# Mutating a minibinder against an SCP2 sterol-binding domain

The surface this binder covers is a mostly helical patch on an SCP2 sterol-binding domain-containing protein from Actinomycetes, where hydrophobic side chains lie among lysines and arginines. All structures and binding effects below came from calculation rather than experiment.

Target sequence: MTTKPAADEMFRFIGSTFEAARSDEAILAKMKGLQGTMKVITTDPDGVLIIDMATQEAREGSAEEEADATLRMSTTAANLFWQGELNLLASMTRGLVRVQGKKSLIVRVLPIATKLFPLYVQTVTDAGREDLLVEKPSPASA

Starting 90-residue binder: GELMSERRFRRLLRRLRGLARNIRRLQEDIKEEAGDDPTEEDREDLEFFRESAFDGVFDEFVDENPEDFEAEEDRRRARRAFRRFVDSEQ

Folding the sequences together gives this model.
Amino acid sequence: MTTKPAADEMFRFIGSTFEAARSDEAILAKMKGLQGTMKVITTDPDGVLIIDMATQEAREGSAEEEADATLRMSTTAANLFWQGELNLLASMTRGLVRVQGKKSLIVRVLPIATKLFPLYVQTVTDAGREDLLVEKPSPASA
Amino acid sequence: GELMSERRFRRLLRRLRGLARNIRRLQEDIKEEAGDDPTEEDREDLEFFRESAFDGVFDEFVDENPEDFEAEEDRRRARRAFRRFVDSEQ
Repeated sequence: MTTKPAADEMFRFIGSTFEAARSDEAILAKMKGLQGTMKVITTDPDGVLIIDMATQEAREGSAEEEADATLRMSTTAANLFWQGELNLLASMTRGLVRVQGKKSLIVRVLPIATKLFPLYVQTVTDAGREDLLVEKPSPASA
Repeated sequence: GELMSERRFRRLLRRLRGLARNIRRLQEDIKEEAGDDPTEEDREDLEFFRESAFDGVFDEFVDENPEDFEAEEDRRRARRAFRRFVDSEQ
């Protein structure tokens, strides 16, 4: 039994999060005009995700793909970040998340990324994977 | 709670100084990316980084060392020292 997502689950959850974001007028407006690509290399389990800020899409990629910034972290850390349970900038400081390339891209997009956290939580919940969440959804939440 | 010894406090401050150096290194990297004529957005990014990194690193440090922070005064003076280390320009 594990409390971490499979690599293909991370692709689906984050991809679905961006899909939901593109369907939300208020969130989409905040993302318009962003540029750059981020490559996220995860471990345990291994995975590579490409996030394209210009198209607001997330997809599986390869470790050799070019990107403006490359982030390296555990899959557990990625799951915690997307639910708002990990301070990414502190993790970069402490070496838990390693970054190559444009660090300023990460800092610029991070305040906008926090608007996506509820969408990620909803996506994980809809998939029946509440075991991945630190703060469980309330049954009567509204 | 009971104040920690000054020897323990100095050891704790050395660890915090190391973390502050890491924040400053990343801050300098981000500053260099903005170049010679940073925009107001570039300056806002640096302040956001500094504030978020400072708070997150200090809070995690306290959480990981609860026995060192039983006394509120030790936590407050460590936080002030850490702020000074992060705010030092090199």

At the start, the binder's first helix ran past target M92, T93 and K102 to S104. Its second helix covered target N87, L89, A90, V107, L110 and P111, with acidic side chains reaching target R94 and R108. Every mutation was in the binder, and each variant was compared with its parent, the best design up to that point.

## 1. F49W/E64L

Computationally, the F49W/E64L variant bound far less well than the parent. In the second helix, F49 had rested against target L89 and V107, and E64 had formed a salt bridge with target R94. The variant could not be placed reliably on the target. Tryptophan may have been too bulky, and leucine cannot pair with a charge, but the two effects could not be separated.

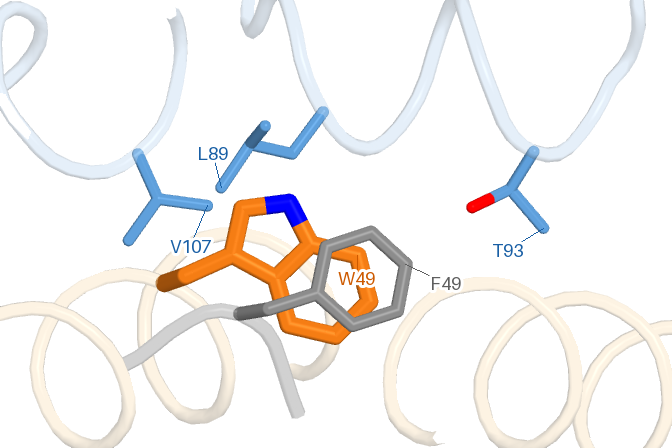
F49W near target L89, T93 and V107, with the old side chain in gray, the new one in orange and target residues in blue. Here and below, any dashes link polar atoms that lie close in one sampled model; the text goes by what most predictions agree on, which may be fewer bonds.

## 2. N22S/D45I

The N22S/D45I change seemed to hurt predicted binding. N22, in the first helix, had hydrogen-bonded to the backbone of target T93, which the shorter serine only grazed. In the second helix, I45 lay against target S104, V107 and R108 but lacked aspartate's salt bridge to R108. Binder D42 also lost its bridge to that arginine. The lost polar contacts may have outweighed the added packing.

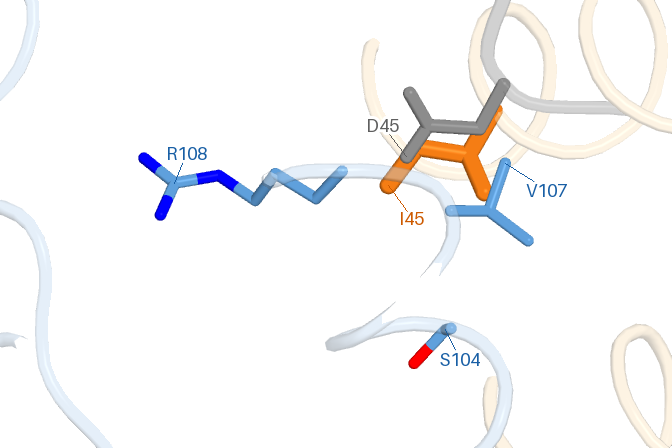
D45I beside target S104, V107 and R108.

## 3. I23V/D45E

The I23V/D45E variant was predicted to bind much less tightly than the parent. V23, in the first helix, still touched target T93. E45, however, left target V107 and R108 for P111 and a salt bridge with target K30. Such different partners suggest that the binder had shifted, even though both mutations were chemically conservative.

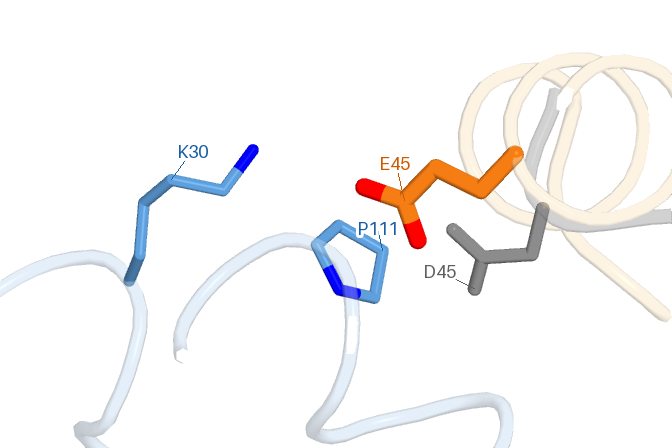
D45E with target K30 and P111, the old binder superimposed on the new pose.

## 4. E33I

In the calculations, the binder carrying E33I compared very unfavorably with the parent. E33, in the first helix, had nestled against target K102 to S104, hydrogen-bonding to the backbone of K103 and S104 and to the serine itself. With isoleucine, no dependable binding position emerged. A carboxylate suits the exposed backbone NH groups where a helix begins, so E33 probably served as an anchor that a hydrocarbon could not replace.

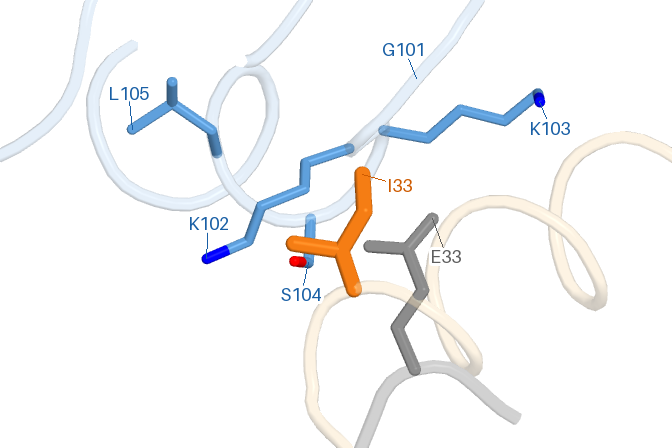
E33I near target G101 to L105, the variant superimposed on the earlier design's pose.

## 5. V57T/E60V

The V57T/E60V change appeared to help predicted binding, and this variant became the parent. In the second helix, V57 had leaned on target A90 and T93. Threonine, similar in shape but bearing a hydroxyl, hydrogen-bonded to T93. V60 traded glutamate's salt bridge with target R94 for nonpolar contact, and binder L19 now reached R94 too.

Binder F48 lost touch with target L89, and binder S52 lost its backbone hydrogen bond to target N87. The new bond to T93 is a plausible reason for the net gain, though neither mutation was tested alone.

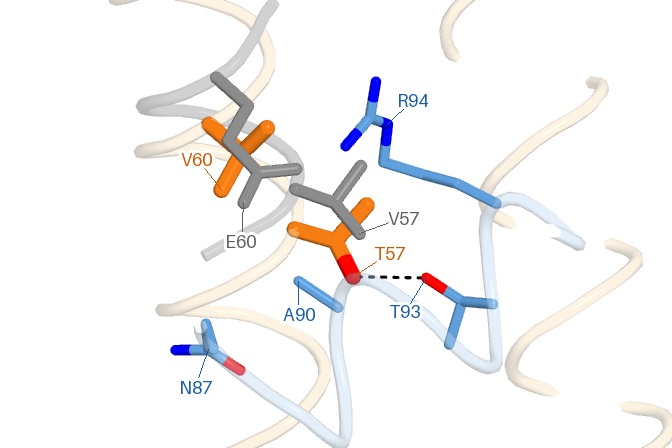
V57T and E60V with target N87, A90, T93 and R94.

## 6. A53I

The A53I variant had about the same predicted affinity as the parent and was not kept. A53, in the second helix, had only brushed target L89 and T93, whereas isoleucine settled against L89. Binder L19 and T57 gained packing with target T93 while binder L26 lost it. There was apparently room for a larger hydrophobic group, but little reward.

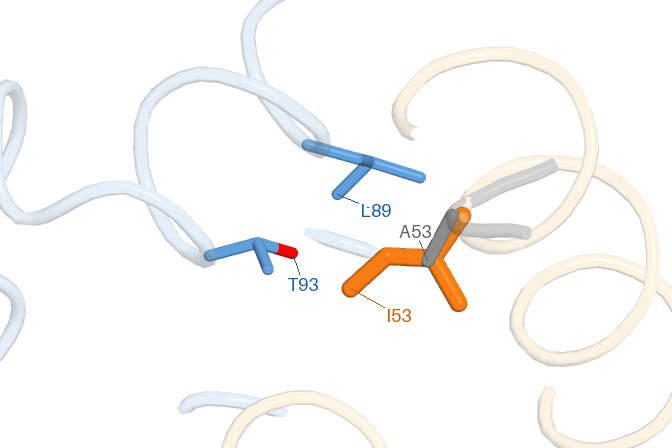
A53I next to target L89 and T93.

## 7. N22G

Computationally, N22G bound less well than the parent. Glycine gave up asparagine's hydrogen bond to the target T93 backbone and most of its contact with that residue. Serine had done the same in variant 2, so the amide's reach probably mattered. Glycine may also have destabilized the first helix.

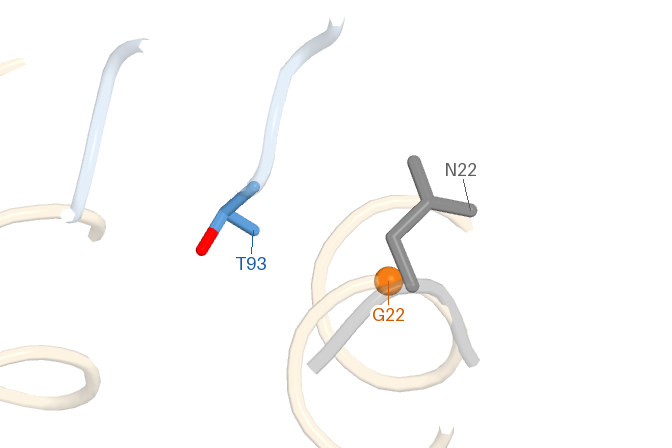
N22G beside target T93.

## 8. R25N/E89R

The R25N/E89R change seemed to do nothing for predicted binding, so the parent stayed. Binder position 25, in the first helix, and binder position 89, in a loop, made no lasting contact with the target before or after. That probably explains why their charges could change so freely.

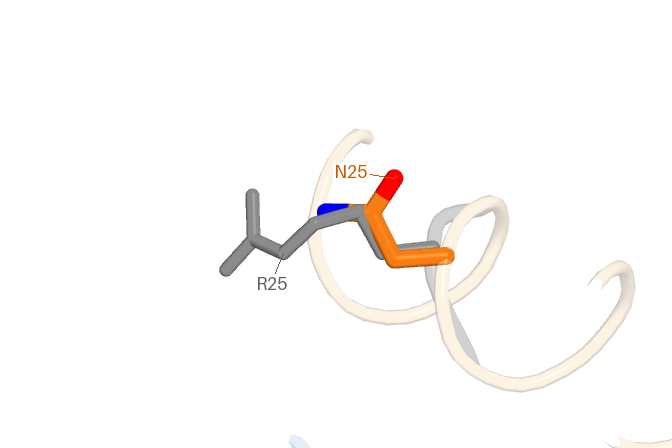
R25N, with no target residue close enough to be drawn.

## 9. A53R

The A53R variant was predicted to bind far more weakly than the parent. Alanine's faint contact with target L89 and T93 disappeared, and arginine found no stable partner. The contacts do not explain so large a drop. Since isoleucine was tolerated, a long, positive side chain may simply be a poor match near a leucine on an already basic surface.

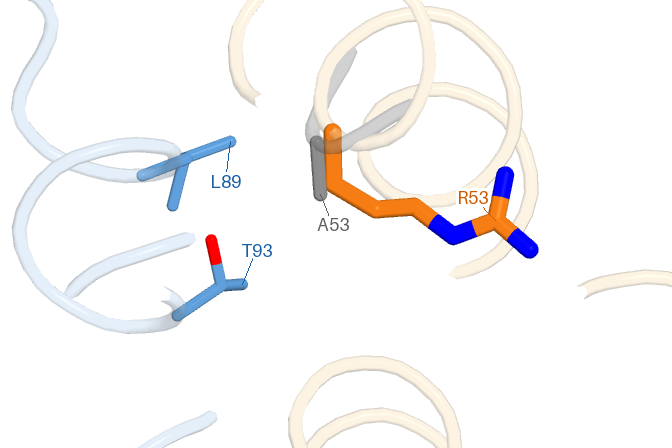
A53R near target L89 and T93.

## 10. L26Y/V60D

In the model, L26Y/V60D bound comparably to the parent and was not carried forward. Y26, in the first helix, covered the same target residues as leucine: M92, T93 and K103. D60 stayed against target R94 and restored a salt bridge there. Both sites looked permissive, although opposing effects could have canceled.

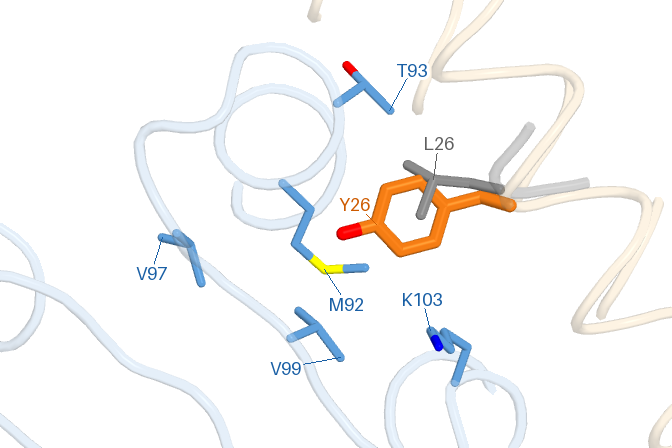
L26Y among target M92, T93, V97, V99 and K103.

## 11. E41L

The E41L change appeared to hurt predicted binding badly. E41, in the second helix, had formed a salt bridge with target R108, while leucine touched target V107 instead. Other contacts rearranged: binder D29 lost its bridge to target K103, binder E33 gained one, and binder E40 paired with target K102. Binder L19 and L26 slipped off target R94 and T93, respectively. Removing this acid may have disturbed how the whole binder sat.

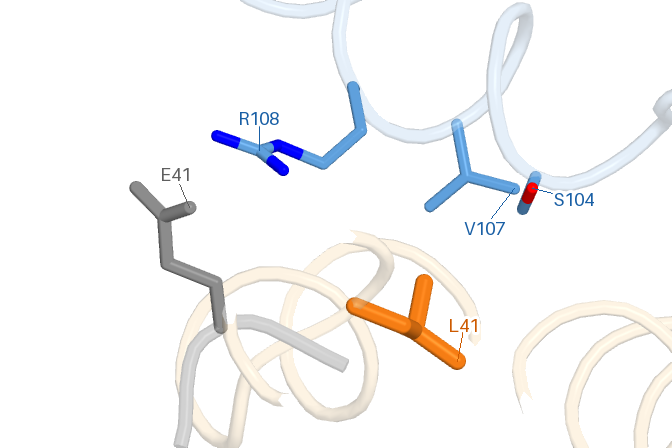
E41L with target S104, V107 and R108.

## 12. S52G

The S52G variant was predicted to bind more tightly than the parent and replaced it. Serine and glycine alike made only marginal contact with target L89 from the second helix. The differences lay elsewhere, as binder L19 and T57 gained packing with target T93 and binder L26 lost it. Removing the side chain may have let the helix settle better, but A53I produced the same exchange without a gain, so the contacts leave the cause open.

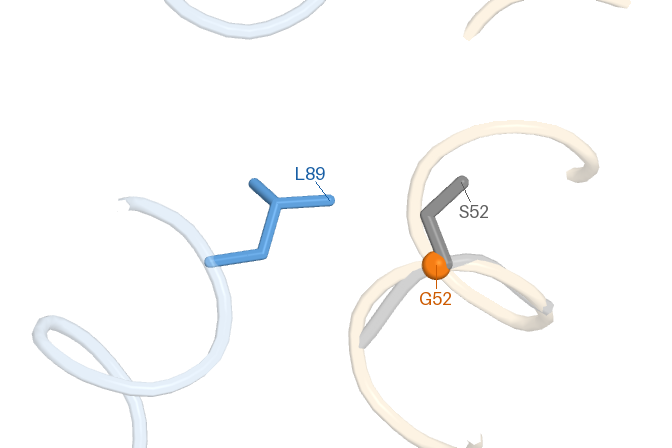
S52G beside target L89.

## 13. E33K/T57R

Computationally, E33K/T57R bound far worse than the parent. E33 had hydrogen-bonded to target K103 and S104, and T57 to target T93. With positive charges at both sites, the binder had no reliable placement. Repulsion from the target's nearby lysines and arginine seems likely, and the result fits E33I, but T57R may have contributed too.

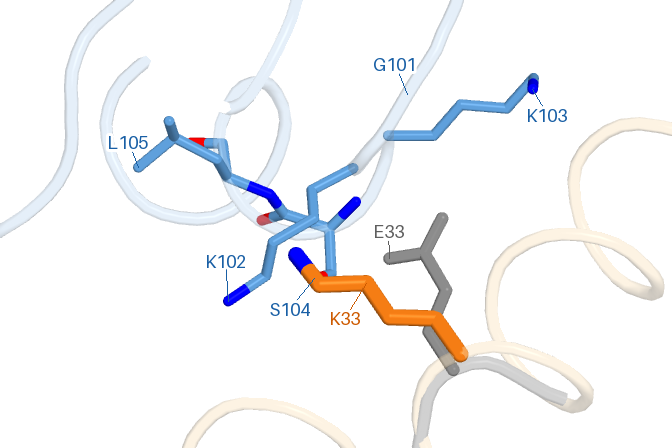
E33K near target G101 to L105, the variant superimposed on the earlier design's pose.

## 14. E33D

The E33D change seemed to leave predicted binding unchanged and was not kept. Aspartate preserved the hydrogen bonds to the backbone of target K103 and S104 and to the serine itself, while its packing moved from K103 to S104. Binder I30 gained contact with target S104 and V107, and binder D45 with V107. Alongside the isoleucine and lysine results, this suggests that the carboxylate mattered more than the length.

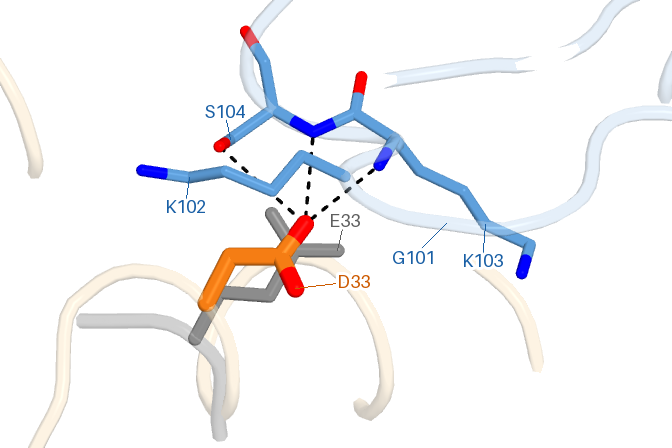
D33 from the E33D mutation, with target G101, K102, K103 and S104.

## 15. D45T/F48A

The D45T/F48A variant was expected to bind about as tightly as the parent, which was retained. T45 replaced the salt bridge to target R108 with a hydrogen bond and also touched target S104 and V107. One helical turn along, A48 gave up phenylalanine's contact with target L110 and P111 and scarcely reached V107. Either the ring contributed little or threonine made up for it.

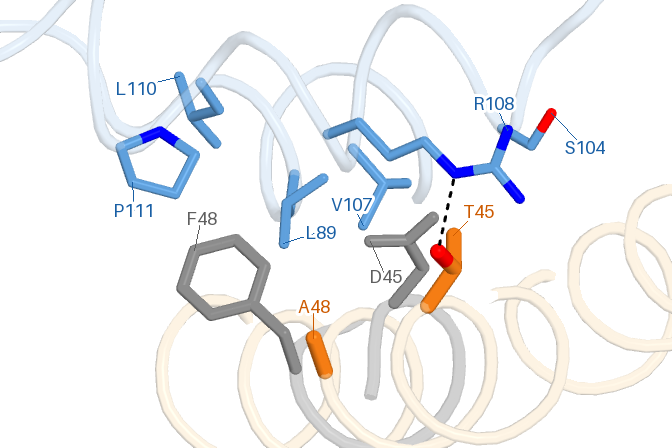
D45T and F48A with target L89, S104, V107, R108, L110 and P111.

## 16. F49E/G52F

In the calculations, F49E/G52F compared very poorly with the parent. E49 still lay against target L89 and V107, placing a charge where an aromatic ring had met hydrophobic side chains. F52 reached target N87, L89 and L110, but binder L19 lost target T93 and R94. Burying the acid could have been costly, or the new ring could have tilted the binder.

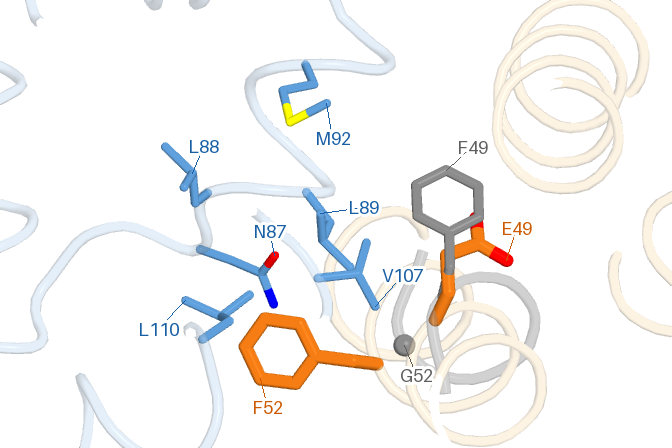
F49E and G52F with target N87, L88, L89, M92, V107 and L110.

## 17. D45L

The D45L change appeared to make no difference to predicted binding and was not adopted. Leucine spread across target S104, V107 and R108, while the salt bridges from binder D45 and D42 to R108 both disappeared. Hydrophobic contact may have compensated. Isoleucine made a similar trade in variant 2, which hints that N22S caused that decline.

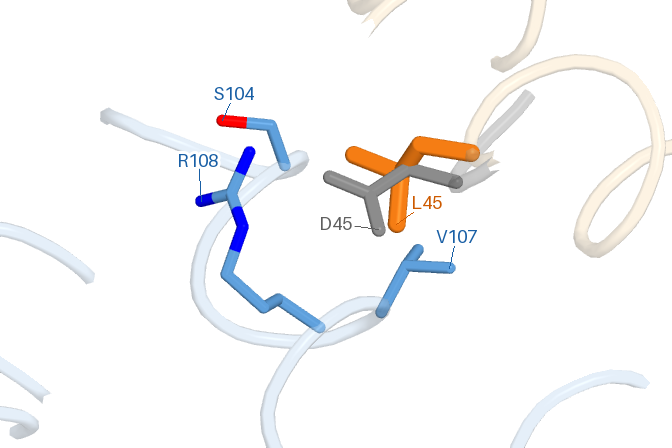
D45L against target S104, V107 and R108.

## 18. D42Y/G52E

The D42Y/G52E variant was predicted to bind much less tightly than the parent. In the second helix, Y42 exchanged the salt bridge to target R108 for contact with target S104, V107 and R108. E52 hardly reached target N87 and L89, and binder L19 and T57 lost their packing with target T93. D45L had shed the D42 bridge without penalty, so tyrosine's bulk or the unpaired glutamate seems the likelier cause.

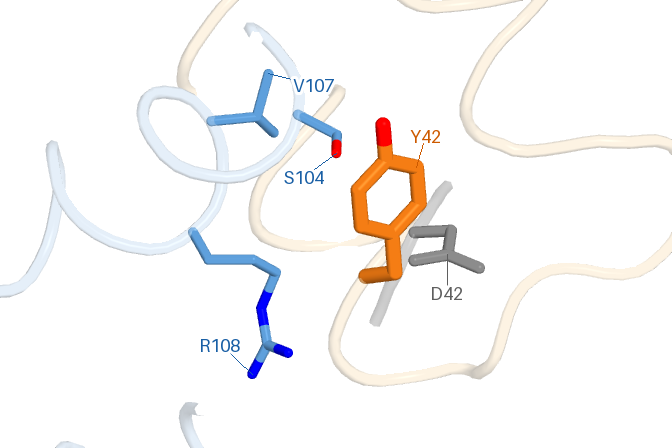
D42Y with target S104, V107 and R108, the old binder superimposed on the new pose.

## The resulting design

The best design was variant 12, carrying S52G/V57T/E60V. It was predicted to bind better than the starting binder, with a confidently modeled interface.

Final sequence: GELMSERRFRRLLRRLRGLARNIRRLQEDIKEEAGDDPTEEDREDLEFFREGAFDGTFDVFVDENPEDFEAEEDRRRARRAFRRFVDSEQ

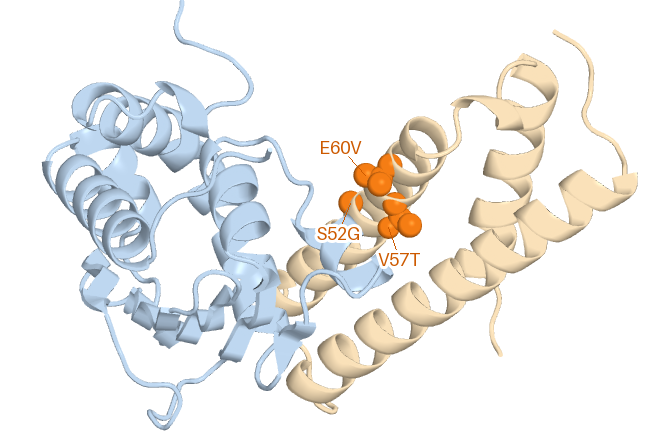
The final complex, with the target in pale blue, the binder in pale orange and side chains that differ from the start as orange spheres.

## What this target wants from a binder

The predictions favor polar anchors around a hydrophobic center. Binder position 33 needs a carboxylate, glutamate or aspartate, facing the backbone of target K103 and S104. Target T93 is best met by N22 bonding to its backbone, surrounded by L19, I23 and T57, the last favored together with V60. Target L89 and V107 appear to suit F49, although its replacements were only tried in pairs, and glycine did best at nearby binder position 52.

Binder acids complement the basic rim: D29 at target K103, D42 and D45 at target R108, and E64 at target R94. E41 also looks worth keeping, though its bridge was absent from the final interface. Binder position 45 tolerated leucine, and positions 26, 48 and 60 accepted changes in paired mutations.

The predictions argue against removing the acid at binder position 33, shortening N22, or placing leucine at 41 or arginine at 53. Large side chains at 52 also call for caution, on the evidence of double mutants. Extra hydrophobic contact alone did not reliably improve predicted binding.